Side-chain replacements in a nanobody against a MIP18 family-like protein

The target is a MIP18 family-like domain-containing protein from Bacillaceae, and the sequence shown may be one domain of it. The site is mostly helical, with a neighboring loop, and the binder is a nanobody.

Target sequence: MDKQDIYKMLEEVKEPMLGVDIVNLGLVYEVSVKNDHDVEIVMTTRNENCMLADYIALSAREHLTDQMKGLEHIDIKMVSAPKWTKDRMTRYAKFLLDL

Starting nanobody: QVQLQESGGGLVQAGGSLRLSCKASGITVRKYFMTWYRQAPGKERELVALISKRGETSTVDSVKGRFTISRDNVQNTVYLEMNNLKPEDTAVYYCNAGNFKDNLNYWGQGTQVTVSS

Numbering is sequential along each chain and follows no antibody scheme. On the target, Met51, Leu52, Tyr55 and Leu58 form a hydrophobic patch, flanked by acidic Asp54, Glu62 and Asp66 and by the loop from Val13 to Met17. Below, target residues are marked as such, and all others belong to the nanobody.

Structures and outcomes are computed, not measured: each binding change reflects how a structure predictor rates that variant's interface. Every trial modifies the reference, the best design so far, and is compared with it.

1. Thr35→Tyr enlarges a CDR1 residue that rests against target Tyr55. The variant is predicted to bind far worse. The new ring still meets target Tyr55, so the contacts do not explain the loss, though the space may be too tight for it.

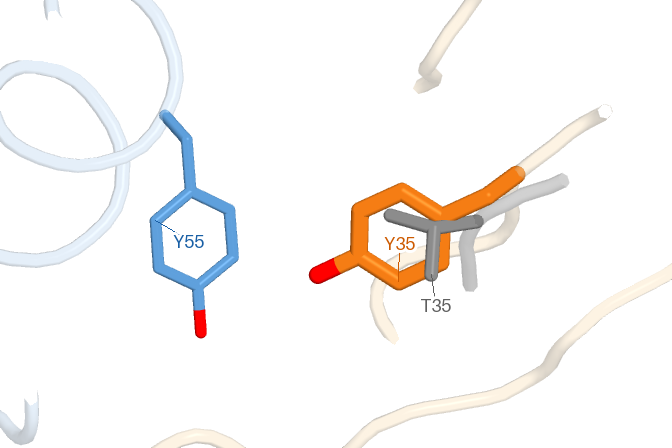
Thr35→Tyr beside target Tyr55, with the old side chain gray, the new one orange and the target's residues blue. In every panel, a dashed line is a polar contact in that particular model; a bond that most other predictions lack is treated as absent in the text.

2. Arg54→Lys/Ser58→Trp alters CDR2. Arg54 makes a backbone hydrogen bond to target Glu62, touches target Thr65 and forms a salt bridge with target Asp66, while Ser58 hydrogen-bonds to target Asp54. The pair is predicted to be strongly deleterious. No reliable pose emerges; tryptophan may be too bulky, but its effect is not isolated.

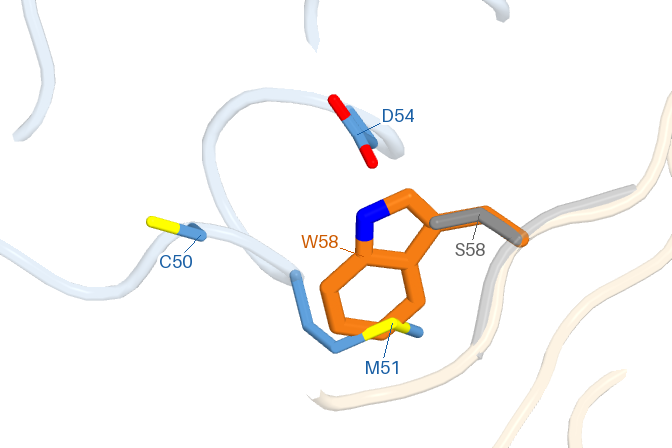
Ser58→Trp, laid onto the earlier pose, near target Cys50, Met51 and Asp54.

3. Phe33→Tyr adds a hydroxyl to a CDR1 ring lying against target Tyr55, Leu58, Ser59 and Glu62. Predicted binding is far worse, and the nanobody cannot be placed with confidence. The ring's tip probably sits where a polar group finds no room or partner.

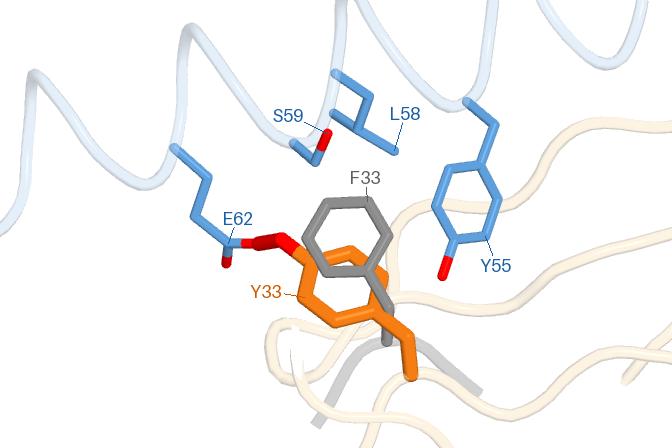
Phe33→Tyr among target Tyr55, Leu58, Ser59 and Glu62.

4. Phe100→His/Asp102→Tyr changes CDR3, where Phe100 touches target Val13, Ser59 and His63 and Asp102 has no lasting contact. This variant is predicted to bind better and becomes the reference. His100 keeps those neighbors, adds target Lys14 and hydrogen-bonds to target Ser59, while Tyr102 finds no steady partner. Arg54 also gains a salt bridge to target Glu62. A polar ring may suit this partly polar spot, and shedding a negative charge may help near an acidic target, but neither replacement can be credited alone.

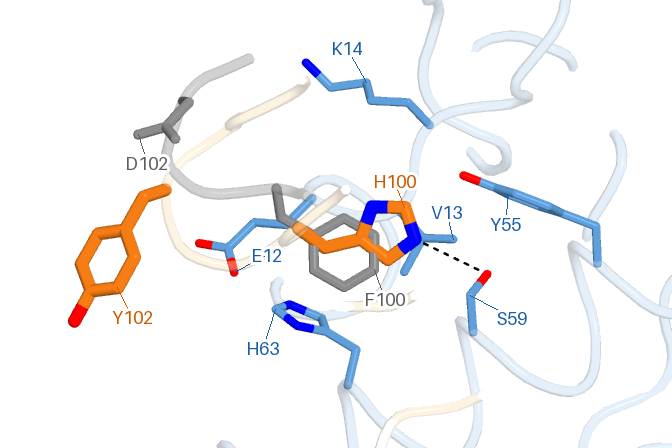
Phe100→His/Asp102→Tyr with target Val13, Lys14, Ser59 and His63.

5. Phe33→Ile/His100→Pro removes two aromatic rings, the first touching target Tyr55, Leu58 and Ser59, the second target Val13, Lys14, Ser59 and His63. The result is predicted to bind much worse. Ile33 misses target Leu58, and Pro100 only grazes its neighbors and cannot donate a hydrogen bond. Both losses may contribute.

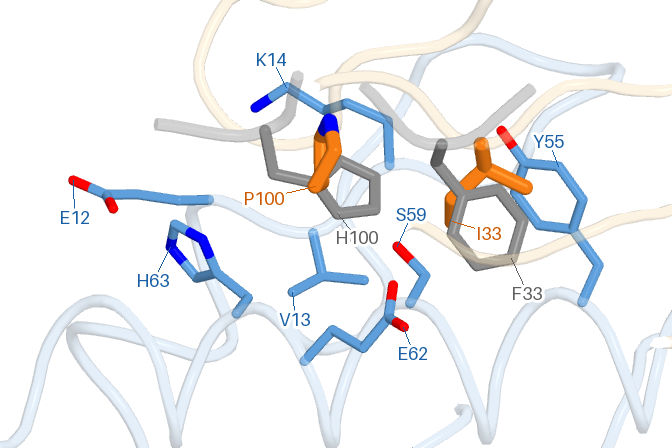
Phe33→Ile/His100→Pro with target Val13, Lys14, Tyr55, Ser59 and His63.

6. Lys53→Asn/Lys101→Ser removes two positive charges. Lys53 contacts target Glu62 and pairs with target Asp66, and Lys101 hydrogen-bonds to target Gln67. The predicted effect is strongly deleterious. Asn53 keeps the backbone hydrogen bond to target Glu62 but lacks the salt bridge, and Ser101 bonds to target His63 instead. Weaker attraction to the acidic helix is a likely cause.

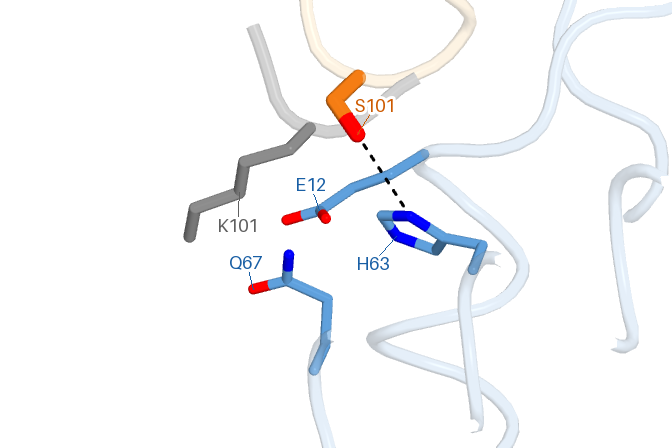
Lys101→Ser near target Glu12, His63 and Gln67.

7. Lys53→Thr/Ser58→Asp replaces the lysine paired with target Asp66 and the serine touching target Met51 and Asp54. The nanobody is predicted to bind far worse. Thr53 hydrogen-bonds to target Glu62 without forming a salt bridge, and Asp58 puts its negative charge beside target Asp54. Lost attraction and added repulsion plausibly combine.

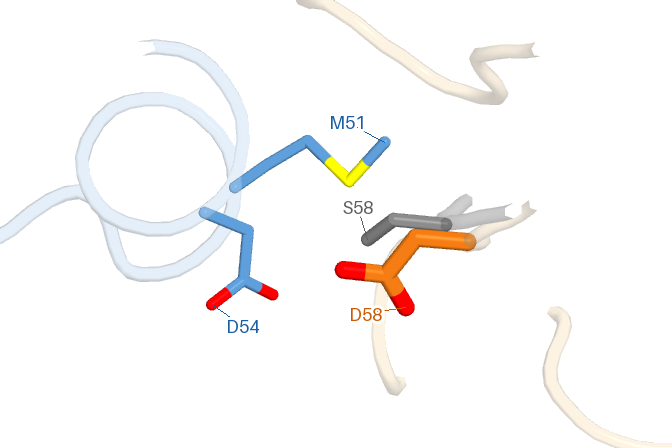
Ser58→Asp beside target Met51 and Asp54.

8. Arg54→Lys/Ser58→Thr makes two conservative replacements. Arg54 bridges target Glu62 and Asp66, and Ser58 bonds to target Asp54. Together they are predicted to be highly deleterious. Thr58 preserves the serine's contacts, whereas Lys54 keeps a salt bridge only to target Asp66. Arginine's broad guanidinium group may span two acids better, although these modest contact changes do not fully explain so large a loss.

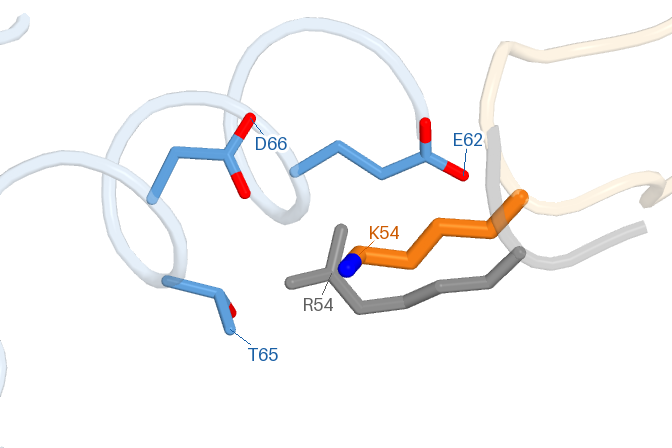
Arg54→Lys with target Glu62, Thr65 and Asp66.

9. Phe33→Thr puts a small polar residue in place of the ring on target Tyr55, Leu58 and Ser59. Binding is predicted to be far worse. The model finds no dependable pose, probably because threonine covers too little of the hydrophobic patch.

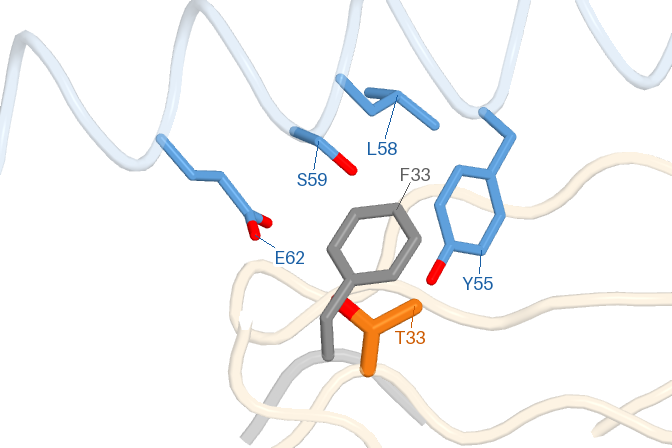
Phe33→Thr among target Tyr55, Leu58, Ser59 and Glu62.

10. Phe33→Ile, now on its own, offers target Tyr55, Leu58 and Ser59 a branched hydrophobic side chain. It is predicted to bind much worse. Ile33 retains target Tyr55 and Ser59 but loses target Leu58, suggesting that hydrophobicity without the ring's reach is insufficient.

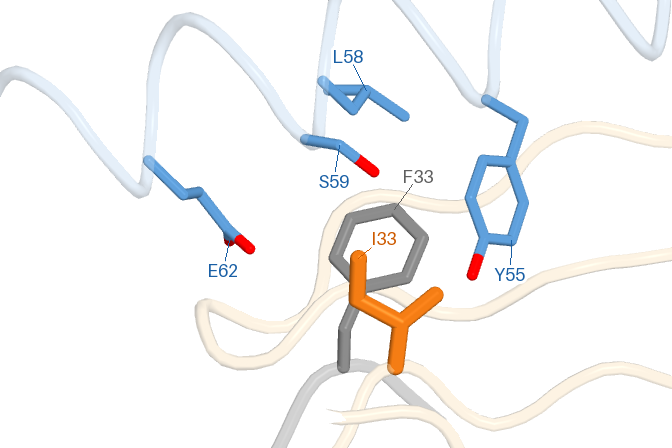
Phe33→Ile among target Tyr55, Leu58, Ser59 and Glu62.

11. Phe33→Leu presents a differently branched side chain to the same three target residues. This replacement is predicted to be strongly deleterious. Leu33 touches only target Tyr55, and Arg54 loses target Thr65 and Asp66. The flat ring may both fill this space and help position CDR2.

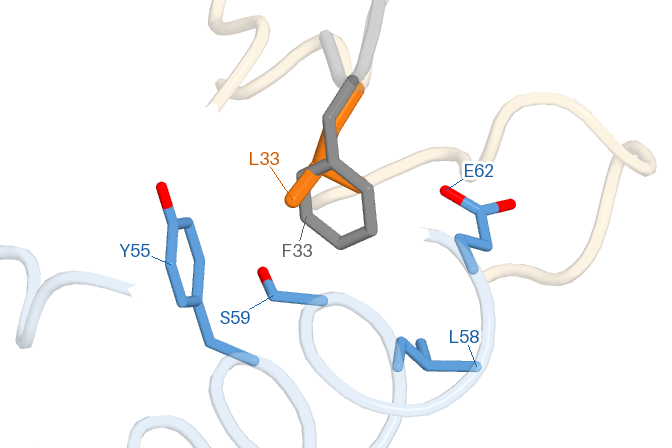
Phe33→Leu among target Tyr55, Leu58, Ser59 and Glu62.

12. Phe33→Ile/Thr59→Asp changes that ring along with a CDR2 threonine that only brushes target Met51. The prediction is far worse binding. Asp59 remains peripheral, and Ile33 again misses target Leu58. Trial 10 suggests that the isoleucine is enough to account for the loss.

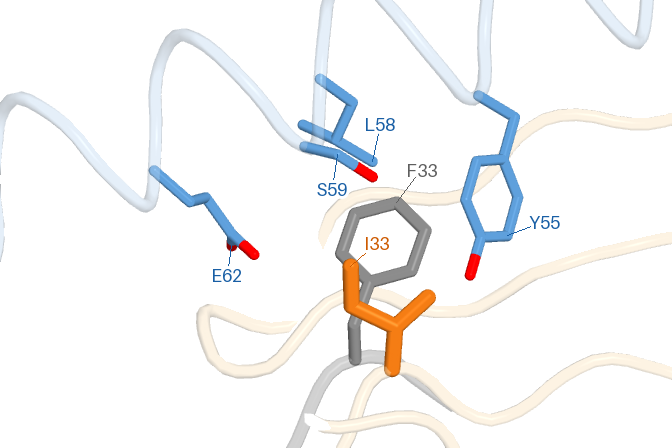
Phe33→Ile with target Tyr55, Leu58, Ser59 and Glu62.

13. Thr35→Tyr is applied to the current reference, in which Thr35 scarcely reaches target Tyr55. It is again predicted to bind far worse. Tyr35 now lies against that residue, but Leu47 loses target Leu52 and Tyr55. The extra bulk may disturb neighboring packing, so a closer local contact need not improve the whole interface.

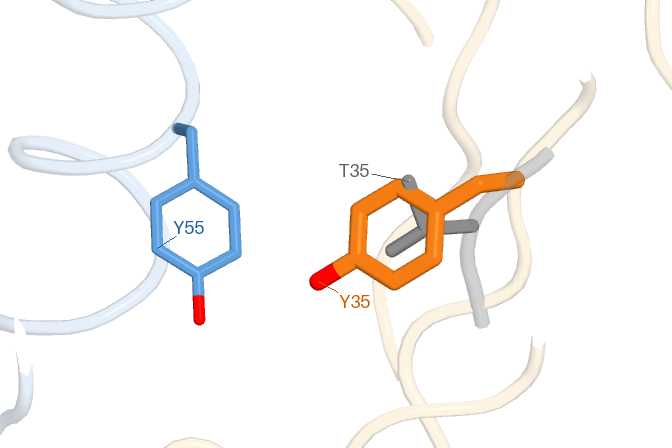
Thr35→Tyr beside target Tyr55.

14. Ser58→Lys/Lys101→His replaces the hydrogen-bond partners of target Asp54 and Gln67, respectively. The variant is predicted to bind worse. Lys58 touches target Met51, Asp54 and Leu58 but forms no salt bridge, and His101 rests on target His63. Losing both hydrogen bonds may outweigh the new packing; nearby opposite charges do not always pair.

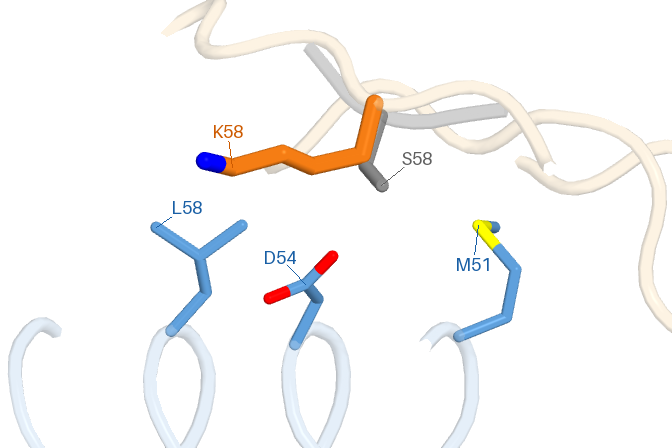
Ser58→Lys near target Met51, Asp54 and Leu58.

15. Phe33→Tyr/Asn103→Phe alters the ring on target Tyr55, Leu58 and Ser59 and a CDR3 residue that grazes target Lys14. The combination is predicted to be highly deleterious and yields no trustworthy pose. Tyr33 alone does the same in trial 3, so little can be inferred about Phe103.

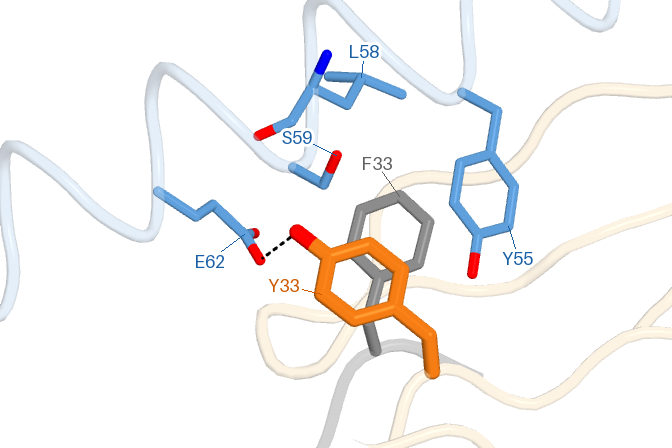
Phe33→Tyr with target Tyr55, Leu58, Ser59 and Glu62.

16. Gly98→Val adds a side chain at a CDR3 position with no persistent target contact. The replacement is predicted to be beneficial and is carried into the reference. Val98 only skims target Tyr55, but Tyr37 regains a contact with target Met17 lost in trial 4, and His100 trades target Ser59 for a hydrogen bond to the backbone of target Glu12. Valine restricts the backbone more than glycine does, so the benefit may come from shaping the loop.

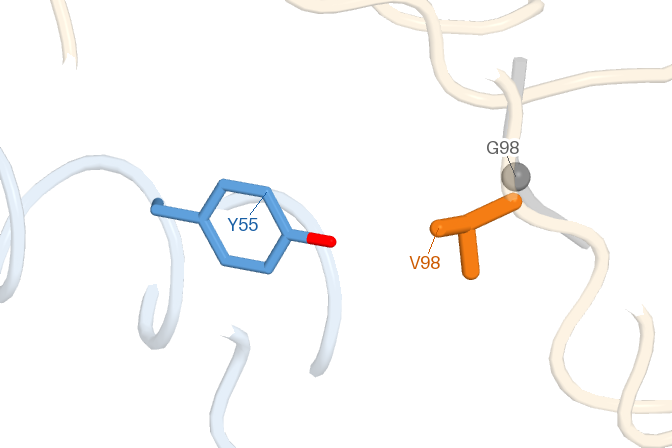
Gly98→Val near target Tyr55.

17. Arg54→Val/Ser58→Phe puts hydrophobic groups where arginine pairs with target Glu62 and Asp66 and serine bonds to target Asp54. This design is predicted to bind far worse than the new reference. Its placement is uncertain, plausibly because neither side chain can satisfy those acids.

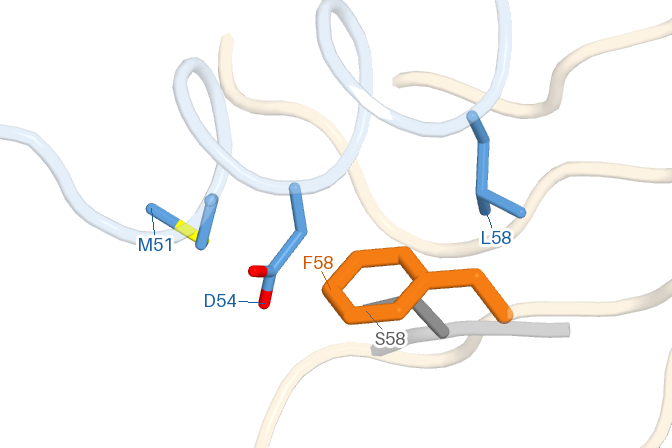
Ser58→Phe near target Met51, Asp54 and Leu58.

18. Leu50→Asp/His100→Tyr changes a CDR2 leucine on target Met51 and Tyr55, and the histidine bonded to the backbone of target Glu12 and Lys14. Much worse binding is predicted, with no settled pose. Burying a charge in the hydrophobic patch is a likely cost, and the larger tyrosine may add to it.

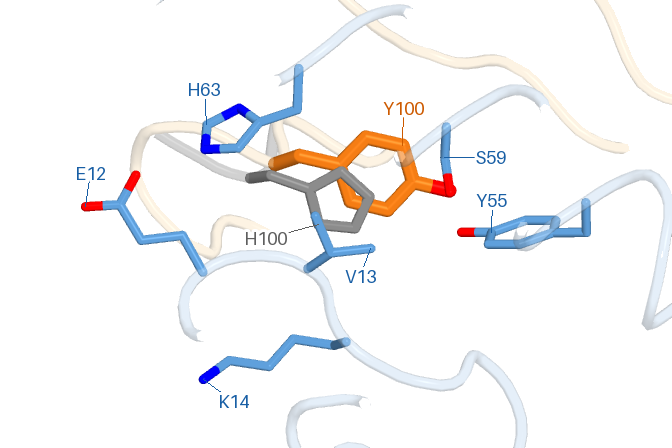
His100→Tyr, laid onto the earlier pose, with target Glu12, Val13, Lys14 and His63.

19. Leu50→Arg/Arg54→Glu adds a charge at the contact with target Met51 and Tyr55 and reverses the one facing target Glu62 and Asp66. The pair is predicted to be strongly deleterious. No pose is reliable enough to show contacts, but Arg50 probably suits the hydrophobic patch poorly, and Glu54 would be expected to repel the acids.

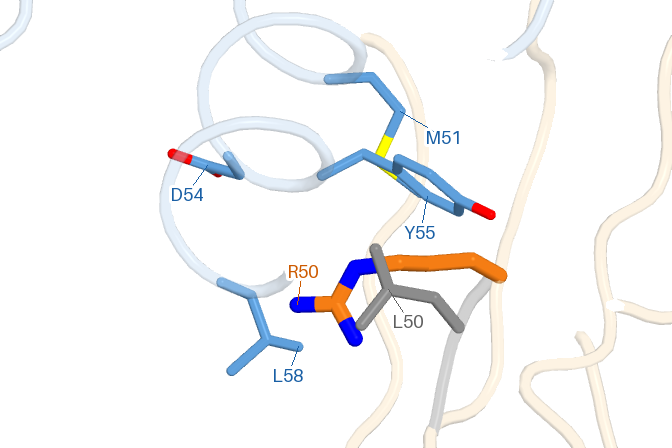
Leu50→Arg near target Met51, Asp54, Tyr55 and Leu58.

The best design overall comes from trial 16. It carries Gly98→Val/Phe100→His/Asp102→Tyr, has a confidently modelled interface and is predicted to bind far better than the starting nanobody.

Final nanobody: QVQLQESGGGLVQAGGSLRLSCKASGITVRKYFMTWYRQAPGKERELVALISKRGETSTVDSVKGRFTISRDNVQNTVYLEMNNLKPEDTAVYYCNAVNHKYNLNYWGQGTQVTVSS

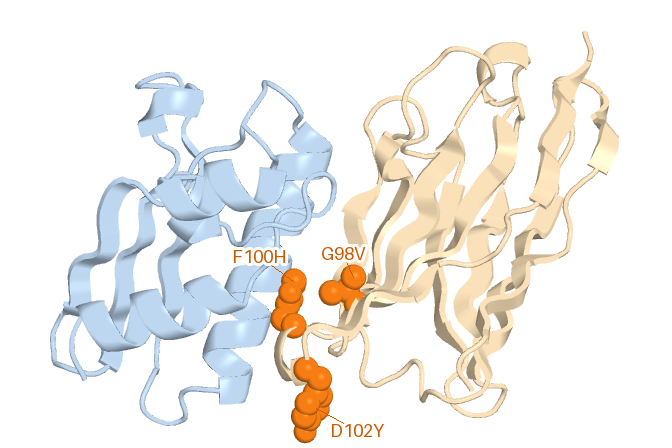
The whole final complex, with the target pale blue, the nanobody pale orange and the side chains that differ from the start as orange spheres.

For this target, the predictions favor a closely fitted hydrophobic center, with Phe33 on target Tyr55, Leu58 and Ser59 and Leu50 on target Met51 and Tyr55. Framework Tyr37, Leu47 and Val60 add packing, though no trial varies them. Position 33 prefers phenylalanine to tyrosine, leucine, isoleucine or threonine, and position 35 prefers small threonine to tyrosine.

Around that center, they favor positive Lys53 and Arg54 facing target Glu62 and Asp66, a small hydrogen-bonding Ser58 at target Asp54, and Lys101 by target Gln67. These preferences, like that for Leu50, rest on paired replacements and are less certain individually. The predicted gains lie in CDR3, from valine at 98 and from histidine at 100 together with tyrosine at 102. The predictions argue against charges at 50, bulk at 35, large or charged residues at 58, and any loss of positive charge opposite the target's acidic helix.